Mutating a minibinder against a phage head-tail adapter protein

The target, a phage head-tail adapter protein from a Chloroflexota bacterium: MKSGMRLYIKKMIRTYGQSVKRKKRVKHEDNGEVYYTYTDEEPVRGQFSQLTALDQAVNRWGVPVEADYIGTFLPGTEIYEGDLLYIDNAWYEVVNIMYRRTSGEVDYIEVLLRKRK

The starting binder, 92 residues long: STKKAQKEIKKLIKKVKKKVGKKAGKLAKKVLKLIAKSEKKLKKFARFLSAIASGASVDTIADALVDFENAVGPASHVGRLAQDLFEVMLNN

This is the structural model for those sequences.
């Protein structure tokens, strides 16, 4: 095991993680008009936690983004800004992605998720 | 009782500070303040700190962390502070 943080994240995702539906966002450009479609639903496994008001006020992620959930994934998980995740009977958009490192390699991926309308 | 558990944790914080550093001690103190009224959370945190202080394997320390995170919520402010402590330990 190259990283103790990755070991911890593997244990947490295995023990308290869940598989959720994910749609990947696909950008299209047609005559200067930009629009988006989504792929078919595919499962992705991570650990998902609802953020409290204290968590949002502390702003541990350091970016000015409102978020309702935080998701944690193992390295190598394909998850990108604009993707949709189905959590707790609603669709959430990935609005920020952070690659967390302790020894130079990515230990885990952290995403901020905001409920879609 | 929570009083005895808090005293045990204060002793463990001193050991963790000595073994890992001042930053780890400060993080542990912050967690203690936030869980002070829950004996269950205090006992799980004490096991996590004890594993660190005794020089247990990273695997054992991570197991104790997972158990604590389950009790407090891994994305909660308290849960993140404990994760930060673990990261500080790993970097020292």
């Amino acid at each position: 095991m190259k990283s103790g943080m990755r070991l911890y994240i593997k244990k947490m995702i295995r023990t308290y993680g869940q598989s959720v539906k994910r749609k990947k966002r696909v950008k299209h450009e047609d005559n200067g008009e930009v629009y988006y479609t989504y792929t078919d639903e595919e499962p992705v496994r991570g650990q998902f936690s609802q953020l409290t008001a204290l968590d949002q006020a502390v702003n541990r992620w350091g970016v000015p983004v409102e978020a309702d959930y935080i998701g944690t994934f193992l390295p190598g998980t394909e998850i990108y800004e604009g993707d949709l995740l189905y959590i707790d009977n609603a669709w959430y958009e990935v609005v920020n992605i952070m690659y967390r490192r302790t020894s130079g390699e990515v230990d885990y991926i952290e995403v901020l998720l905001r409920k879609r309308k | 009782s929570t009083k005895k558990a808090q005293k045990e944790i204060k002793k463990l914080i001193k050991k963790v500070k000595k073994k890992v550093g001042k930053k780890a001690g400060k993080l542990a103190k912050k967690v203690l303040k936030l869980i002070a009224k829950s004996e269950k959370k205090l006992k799980k945190f004490a096991r996590f700190l004890s594993a660190i202080a005794s020089g247990a394997s990273v695997d054992t320390i991570a197991d104790a962390l997972v158990d604590f995170e389950n009790a407090v919520g891994p994305a909660s402010h308290v849960g993140r502070l404990a994760q930060d402590l673990f990261e500080v330990m790993l970097n020292n």

The site centred on a target helix bearing G4, M5, Y8, K11, M12, T15 and Y16, flanked by strand and loop residues including S49, R60, T102 and Y108. The binder met it with helix 4, helix 5 and the loop between them. Every structure and outcome here was computed, and none was confirmed by experiment. Each candidate was built from the current lead and compared with it.

Upon mutation of A to P at position 75 and R to S at position 80, the complex was predicted to form less readily. In the binder's loop, P75 kept alanine's contact with target S49 and reached I70. In helix 5, S80 still touched target R60 but lacked arginine's salt bridge to E110, and binder D84 lost its bridge to R60. The lost charge pairs or the stiffer loop could have been responsible.

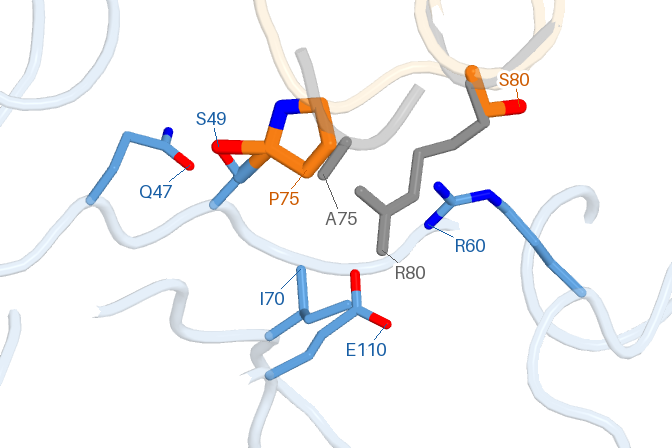
A to P at position 75 and R to S at position 80 near target S49, R60, I70 and E110, with old side chains gray, new ones orange and target residues blue. Throughout, dashed lines are the polar contacts of just the one model drawn; the description keeps to bonds found in a majority of the models.

A to W at position 62 with D to N at position 84 probably left the binder holding the target far less tightly, and no reliable placement emerged. A62, in helix 4, had nestled against target Y8 and K11, where an indole may not fit. The second mutation also removed the charge that paired with target R60.

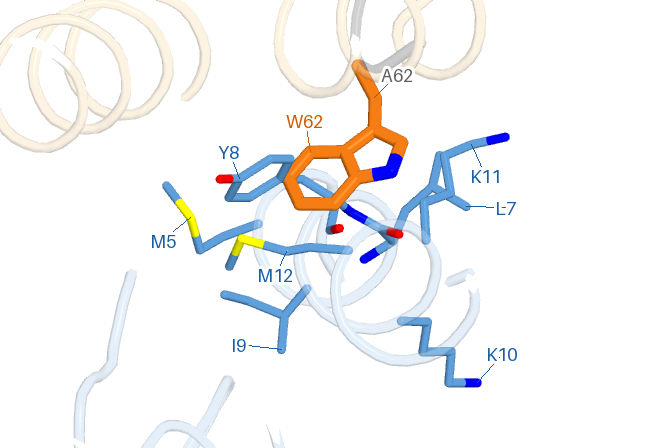
A to W at position 62, overlaid on the earlier pose, near target Y8, K11 and M12.

With L to I at position 65 and Q to V at position 83, the hold on the target was expected to weaken. I65 touched target Y8 as leucine had. V83, in helix 5, also kept Y8 but gave up glutamine's contact with M5 and its hydrogen bond to Y108. A short, nonpolar side chain at 83 seemed the likelier cause, though it was not tested alone.

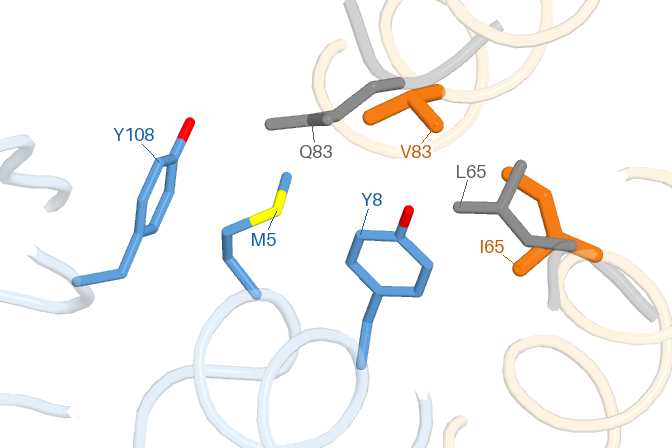
Q to V at position 83 and L to I at position 65, with target M5, Y8 and Y108.

For V to I at position 66 with H to Y at position 77, predicted binding held about steady. I66 covered target Y8, K11, T15 and Y16 as valine had, adding a backbone hydrogen bond to Y16, while binder N70 stopped leaning on that ring. Y77 reproduced histidine's contacts with target L54, D55 and V58. The starting design remained the lead.

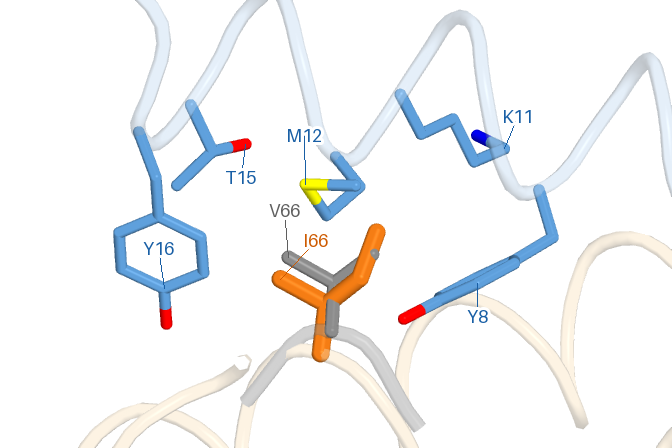
V to I at position 66, with target Y8, K11, T15 and Y16.

F to S at position 86 appeared highly detrimental to predicted binding, leaving no dependable model of the complex. From helix 5, the phenylalanine had covered target G4, M5 and Y8. Glycine leaves an open patch on a helix that a broad ring can fill, and a small polar serine presumably could not.

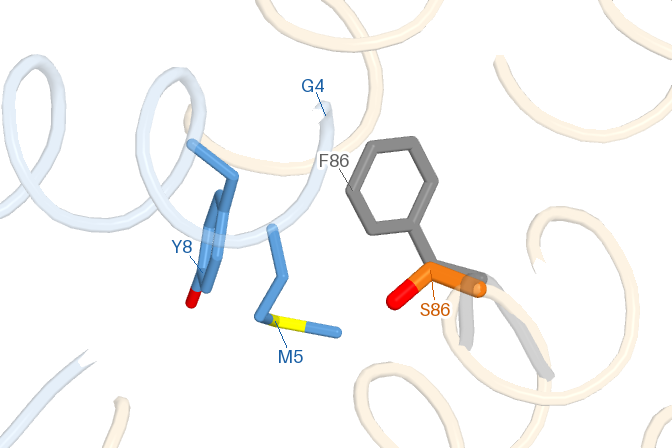
F to S at position 86, overlaid on the earlier pose, with target G4, M5 and Y8.

The candidate with L to K at position 65 and L to W at position 90 lost much of the lead's predicted binding strength and could not be placed with confidence. L65 had rested against target Y8, and L90 against G4 and M5. Either a charge in that nonpolar contact or excess bulk at 90 might explain it.

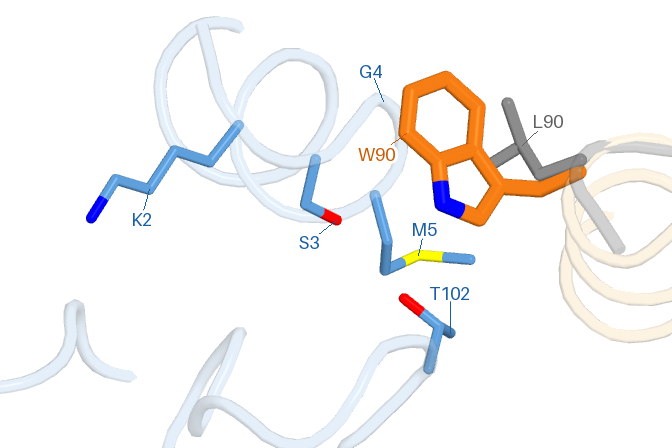
L to W at position 90, overlaid on the earlier pose, near target G4, M5 and T102.

Upon mutation of D to W at position 63 and F to M at position 86, the modelled complex formed far less readily, with no settled arrangement. Tryptophan could not supply D63's salt bridge to target K11. Methionine kept position 86 hydrophobic but lacked the flat ring that had covered G4, M5 and Y8. The two effects could not be separated.

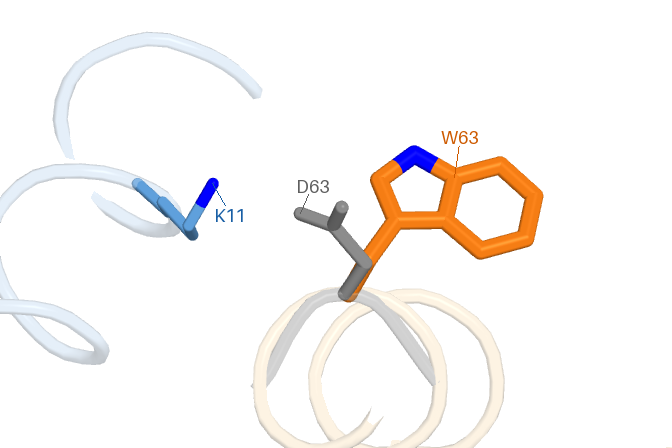
D to W at position 63, overlaid on the earlier pose, with target K11.

L to K at position 65 with A to L at position 75 probably made binding much looser, and the binder's position became uncertain. Lysine again replaced the leucine beside target Y8, which made it a suspect, but a larger residue at 75 could also have crowded target S49.

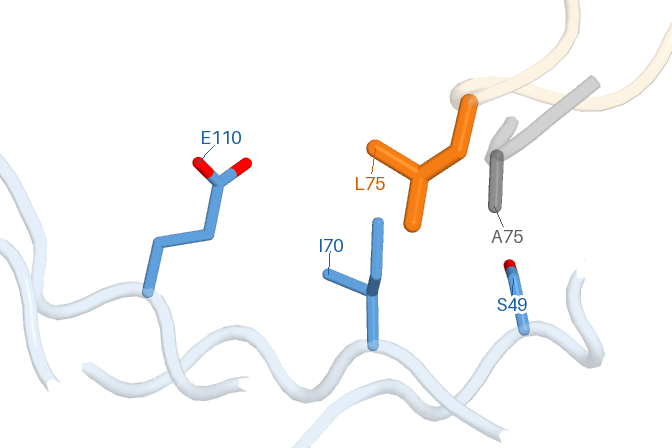
A to L at position 75, with target S49, I70 and E110.

With D to Q at position 59, the association was expected to weaken sharply, and no convincing complex was found. D59, in helix 4, had formed a salt bridge with target K11. Glutamine is polar but neutral, so this single mutation suggested that the charge mattered, even with binder D63 still available to the same lysine.

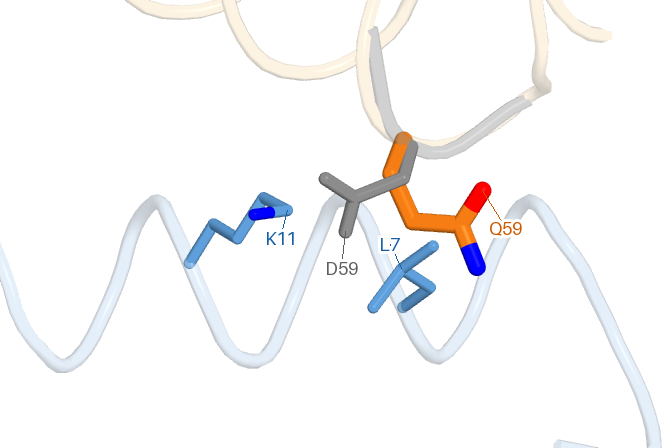
D to Q at position 59, overlaid on the earlier pose, with target L7 and K11.

For R to I at position 80 with L to F at position 90, computed binding stayed roughly level, and the lead was unchanged. I80 touched target Q56, giving up both the bridge to E110 and the unfavorable closeness to the positive R60. F90 kept target G4 and traded M5 for T102. Gains and losses may have cancelled.

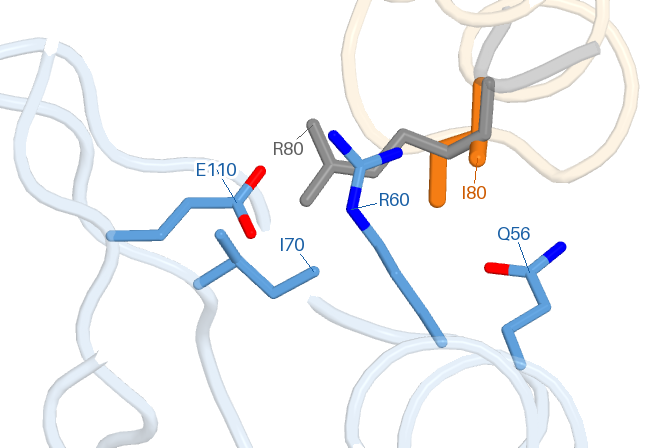
R to I at position 80, with target Q56, R60, I70 and E110.

P to F at position 74 with N to F at position 91 appeared beneficial to predicted binding, and this candidate became the current lead. The loop proline had touched only target M12, whereas F74 also reached Y16 and Q47. In helix 5, N91 had only grazed target T102, whereas F91 lay against T102 and S103. Both rings plausibly buried more surface, outweighing binder H77's lost contacts with D55 and V58, though neither was added alone.

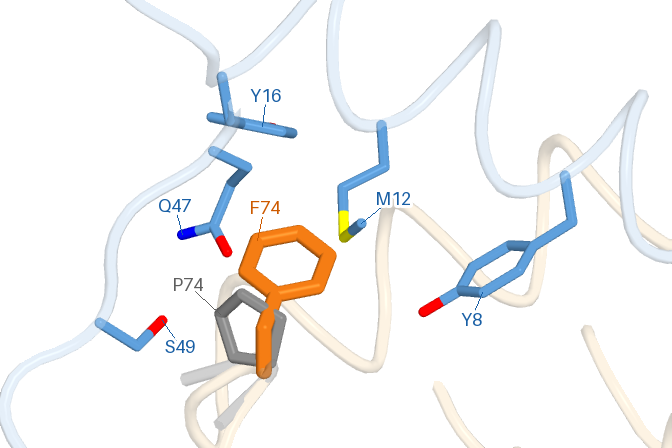
P to F at position 74, with target M12, Y16 and Q47.

The candidate with V to Q at position 78 kept about the predicted strength of the lead and was not carried forward. Neither side chain at this helix 5 position made lasting contact with the target, consistent with the indifference.

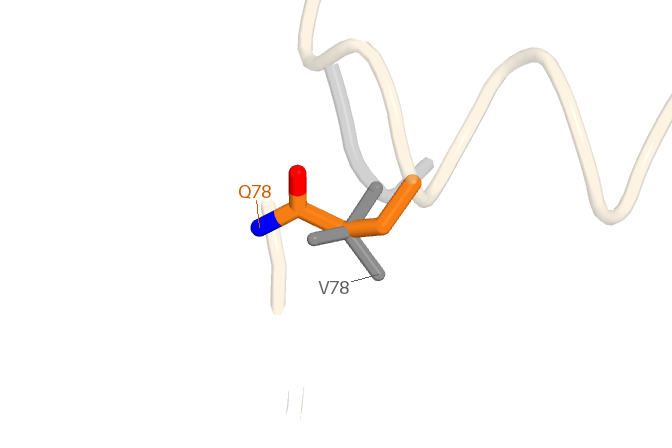
V to Q at position 78, with no target residue close enough to be drawn.

Upon mutation of F to Y at position 74 and A to E at position 75, the complex was predicted to form far less readily and had no trustworthy geometry. Tyrosine added a hydroxyl to the ring lying against target M12, Y16 and Q47. A75 had brushed target S49, L51, D55 and I70, so glutamate may have been too large, or repelled by D55.

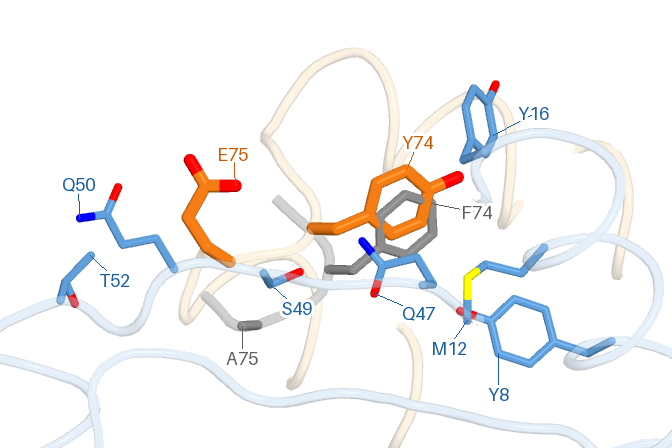
F to Y at position 74 and A to E at position 75, near target M12, Y16, Q47 and S49.

A to P at position 75, now by itself, probably left binding far weaker. Proline sat against target S49, and binder V66 shifted from target Y16 to T15. Such small changes hardly explained the drop. Proline may have restricted the loop backbone, which would also fit its earlier result.

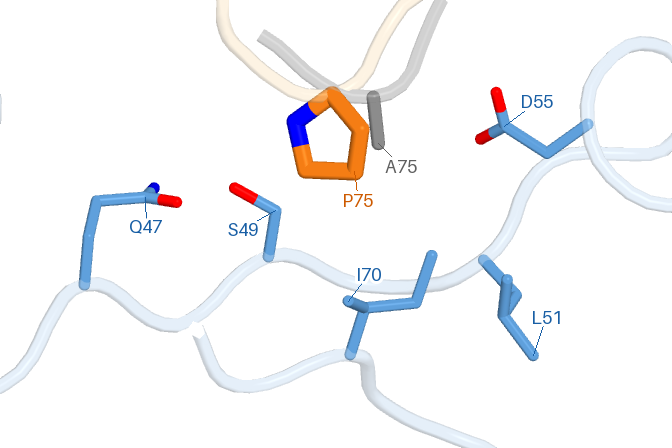
A to P at position 75, with target S49, L51, D55 and I70.

With F to N at position 74, the grip on the target was expected to weaken greatly. Asparagine made hydrogen bonds to target Q47 and S49 but abandoned the ring's contacts with M12 and Y16. Exposed hydrogen bonds compete with water, and these apparently could not repay the lost nonpolar burial.

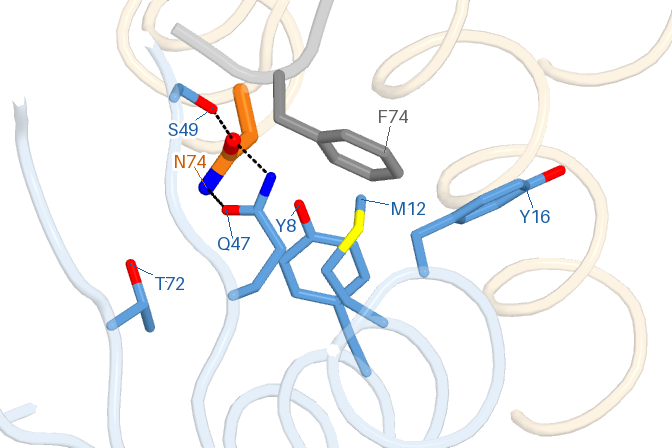
F to N at position 74, with target M12, Y16, Q47 and S49.

For F to Y at position 74 with R to A at position 80, predicted binding deteriorated severely. Y74 kept phenylalanine's contacts with target M12, Y16 and Q47, while A80 touched R60 but lost the bridge to E110. Arginine had been replaced before without net cost, so suspicion fell on the tyrosine hydroxyl, although the contacts did not show why.

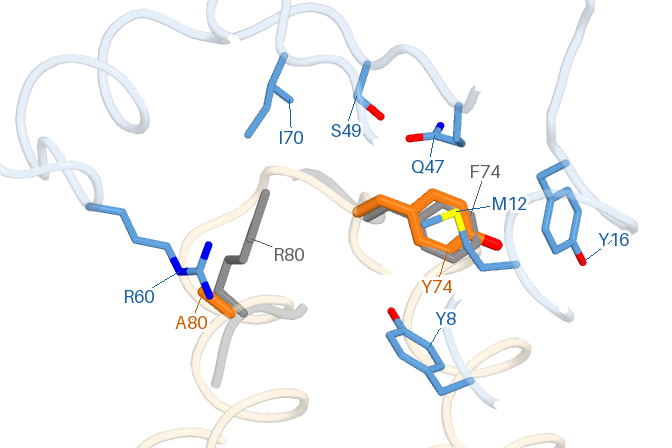
F to Y at position 74 and R to A at position 80, with target M12, Y16, Q47 and R60.

A to G at position 82 appeared to benefit predicted binding and gave a new lead. Neither residue touched the target steadily, but binder F74 gained a contact with target Y8. Removing a methyl from helix 5 may have let the binder settle differently, though glycine usually destabilizes helices and the contacts offered little explanation.

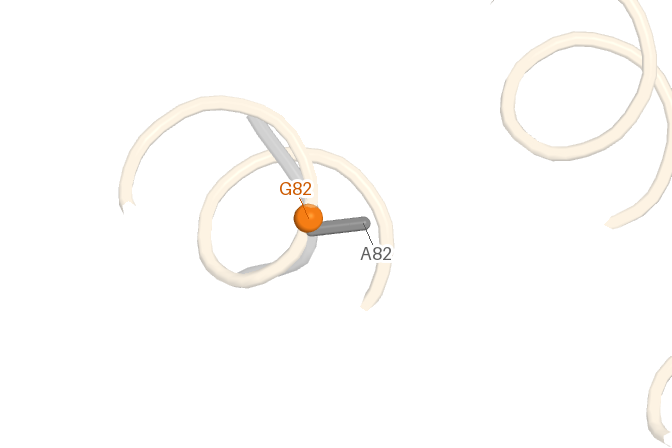
A to G at position 82, with no target residue close enough to be drawn.

The candidate with E to G at position 69 and R to S at position 80 gained predicted strength over the lead and replaced it. G69, in helix 4, gave up glutamate's contact with target Y8, and F74 also left that ring. S80 touched target R60 without arginine's like-charge repulsion or its bridge to E110. Binder Q83 recovered its contact with M5 and hydrogen bond to Y108. Trimming long, charged side chains may have eased the fit, but S80 had also appeared in a weaker candidate and could not be credited alone.

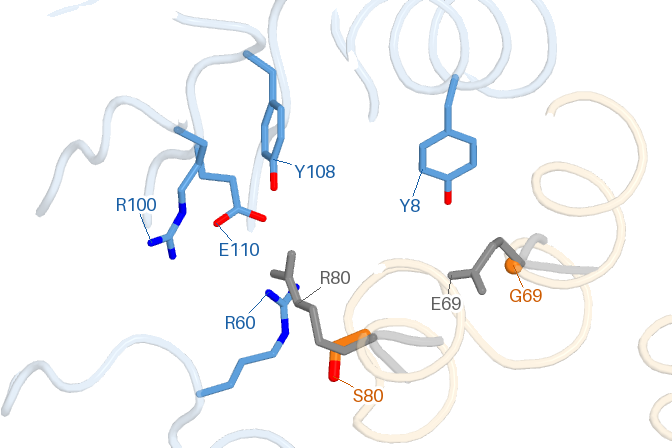
R to S at position 80 and E to G at position 69, with target Y8, R60, Y108 and E110.

That candidate was the best overall, with a confidently modelled interface and far better predicted binding than the start. It carried G69, F74, S80, G82 and F91.

Its sequence: STKKAQKEIKKLIKKVKKKVGKKAGKLAKKVLKLIAKSEKKLKKFARFLSAIASGASVDTIADALVDFGNAVGFASHVGSLGQDLFEVMLFN

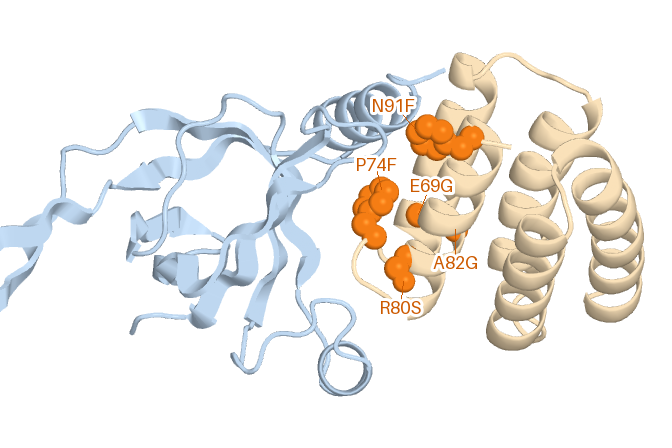
The final complex, with the target pale blue, the binder pale orange and side chains that differ from the start as orange spheres.

For this target, the predictions favored a close, nonpolar cover over the helix bearing Y8: a small A62, aliphatic residues at 65 and 66, phenylalanine at 86 over G4 and M5, and leucine or perhaps phenylalanine at 90. Around that core, they favored acidic residues at 59 and 63 facing target K11, and glutamine at 83 reaching Y108. Phenylalanines at 74, against M12 and Y16, and at 91, against T102 and S103, together extended the interface. Glycine suited 82, and small residues at 69 and 80 did well as a pair.

The clearest things to avoid, each predicted from a single mutation, were a neutral glutamine at 59, serine at 86, asparagine at 74 and proline at 75, where no replacement for alanine fared well. Tryptophan at 62, 63 or 90, lysine at 65, tyrosine at 74, valine at 83 and methionine at 86 were also disfavored, but only in pairs of mutations, so those warnings were less certain.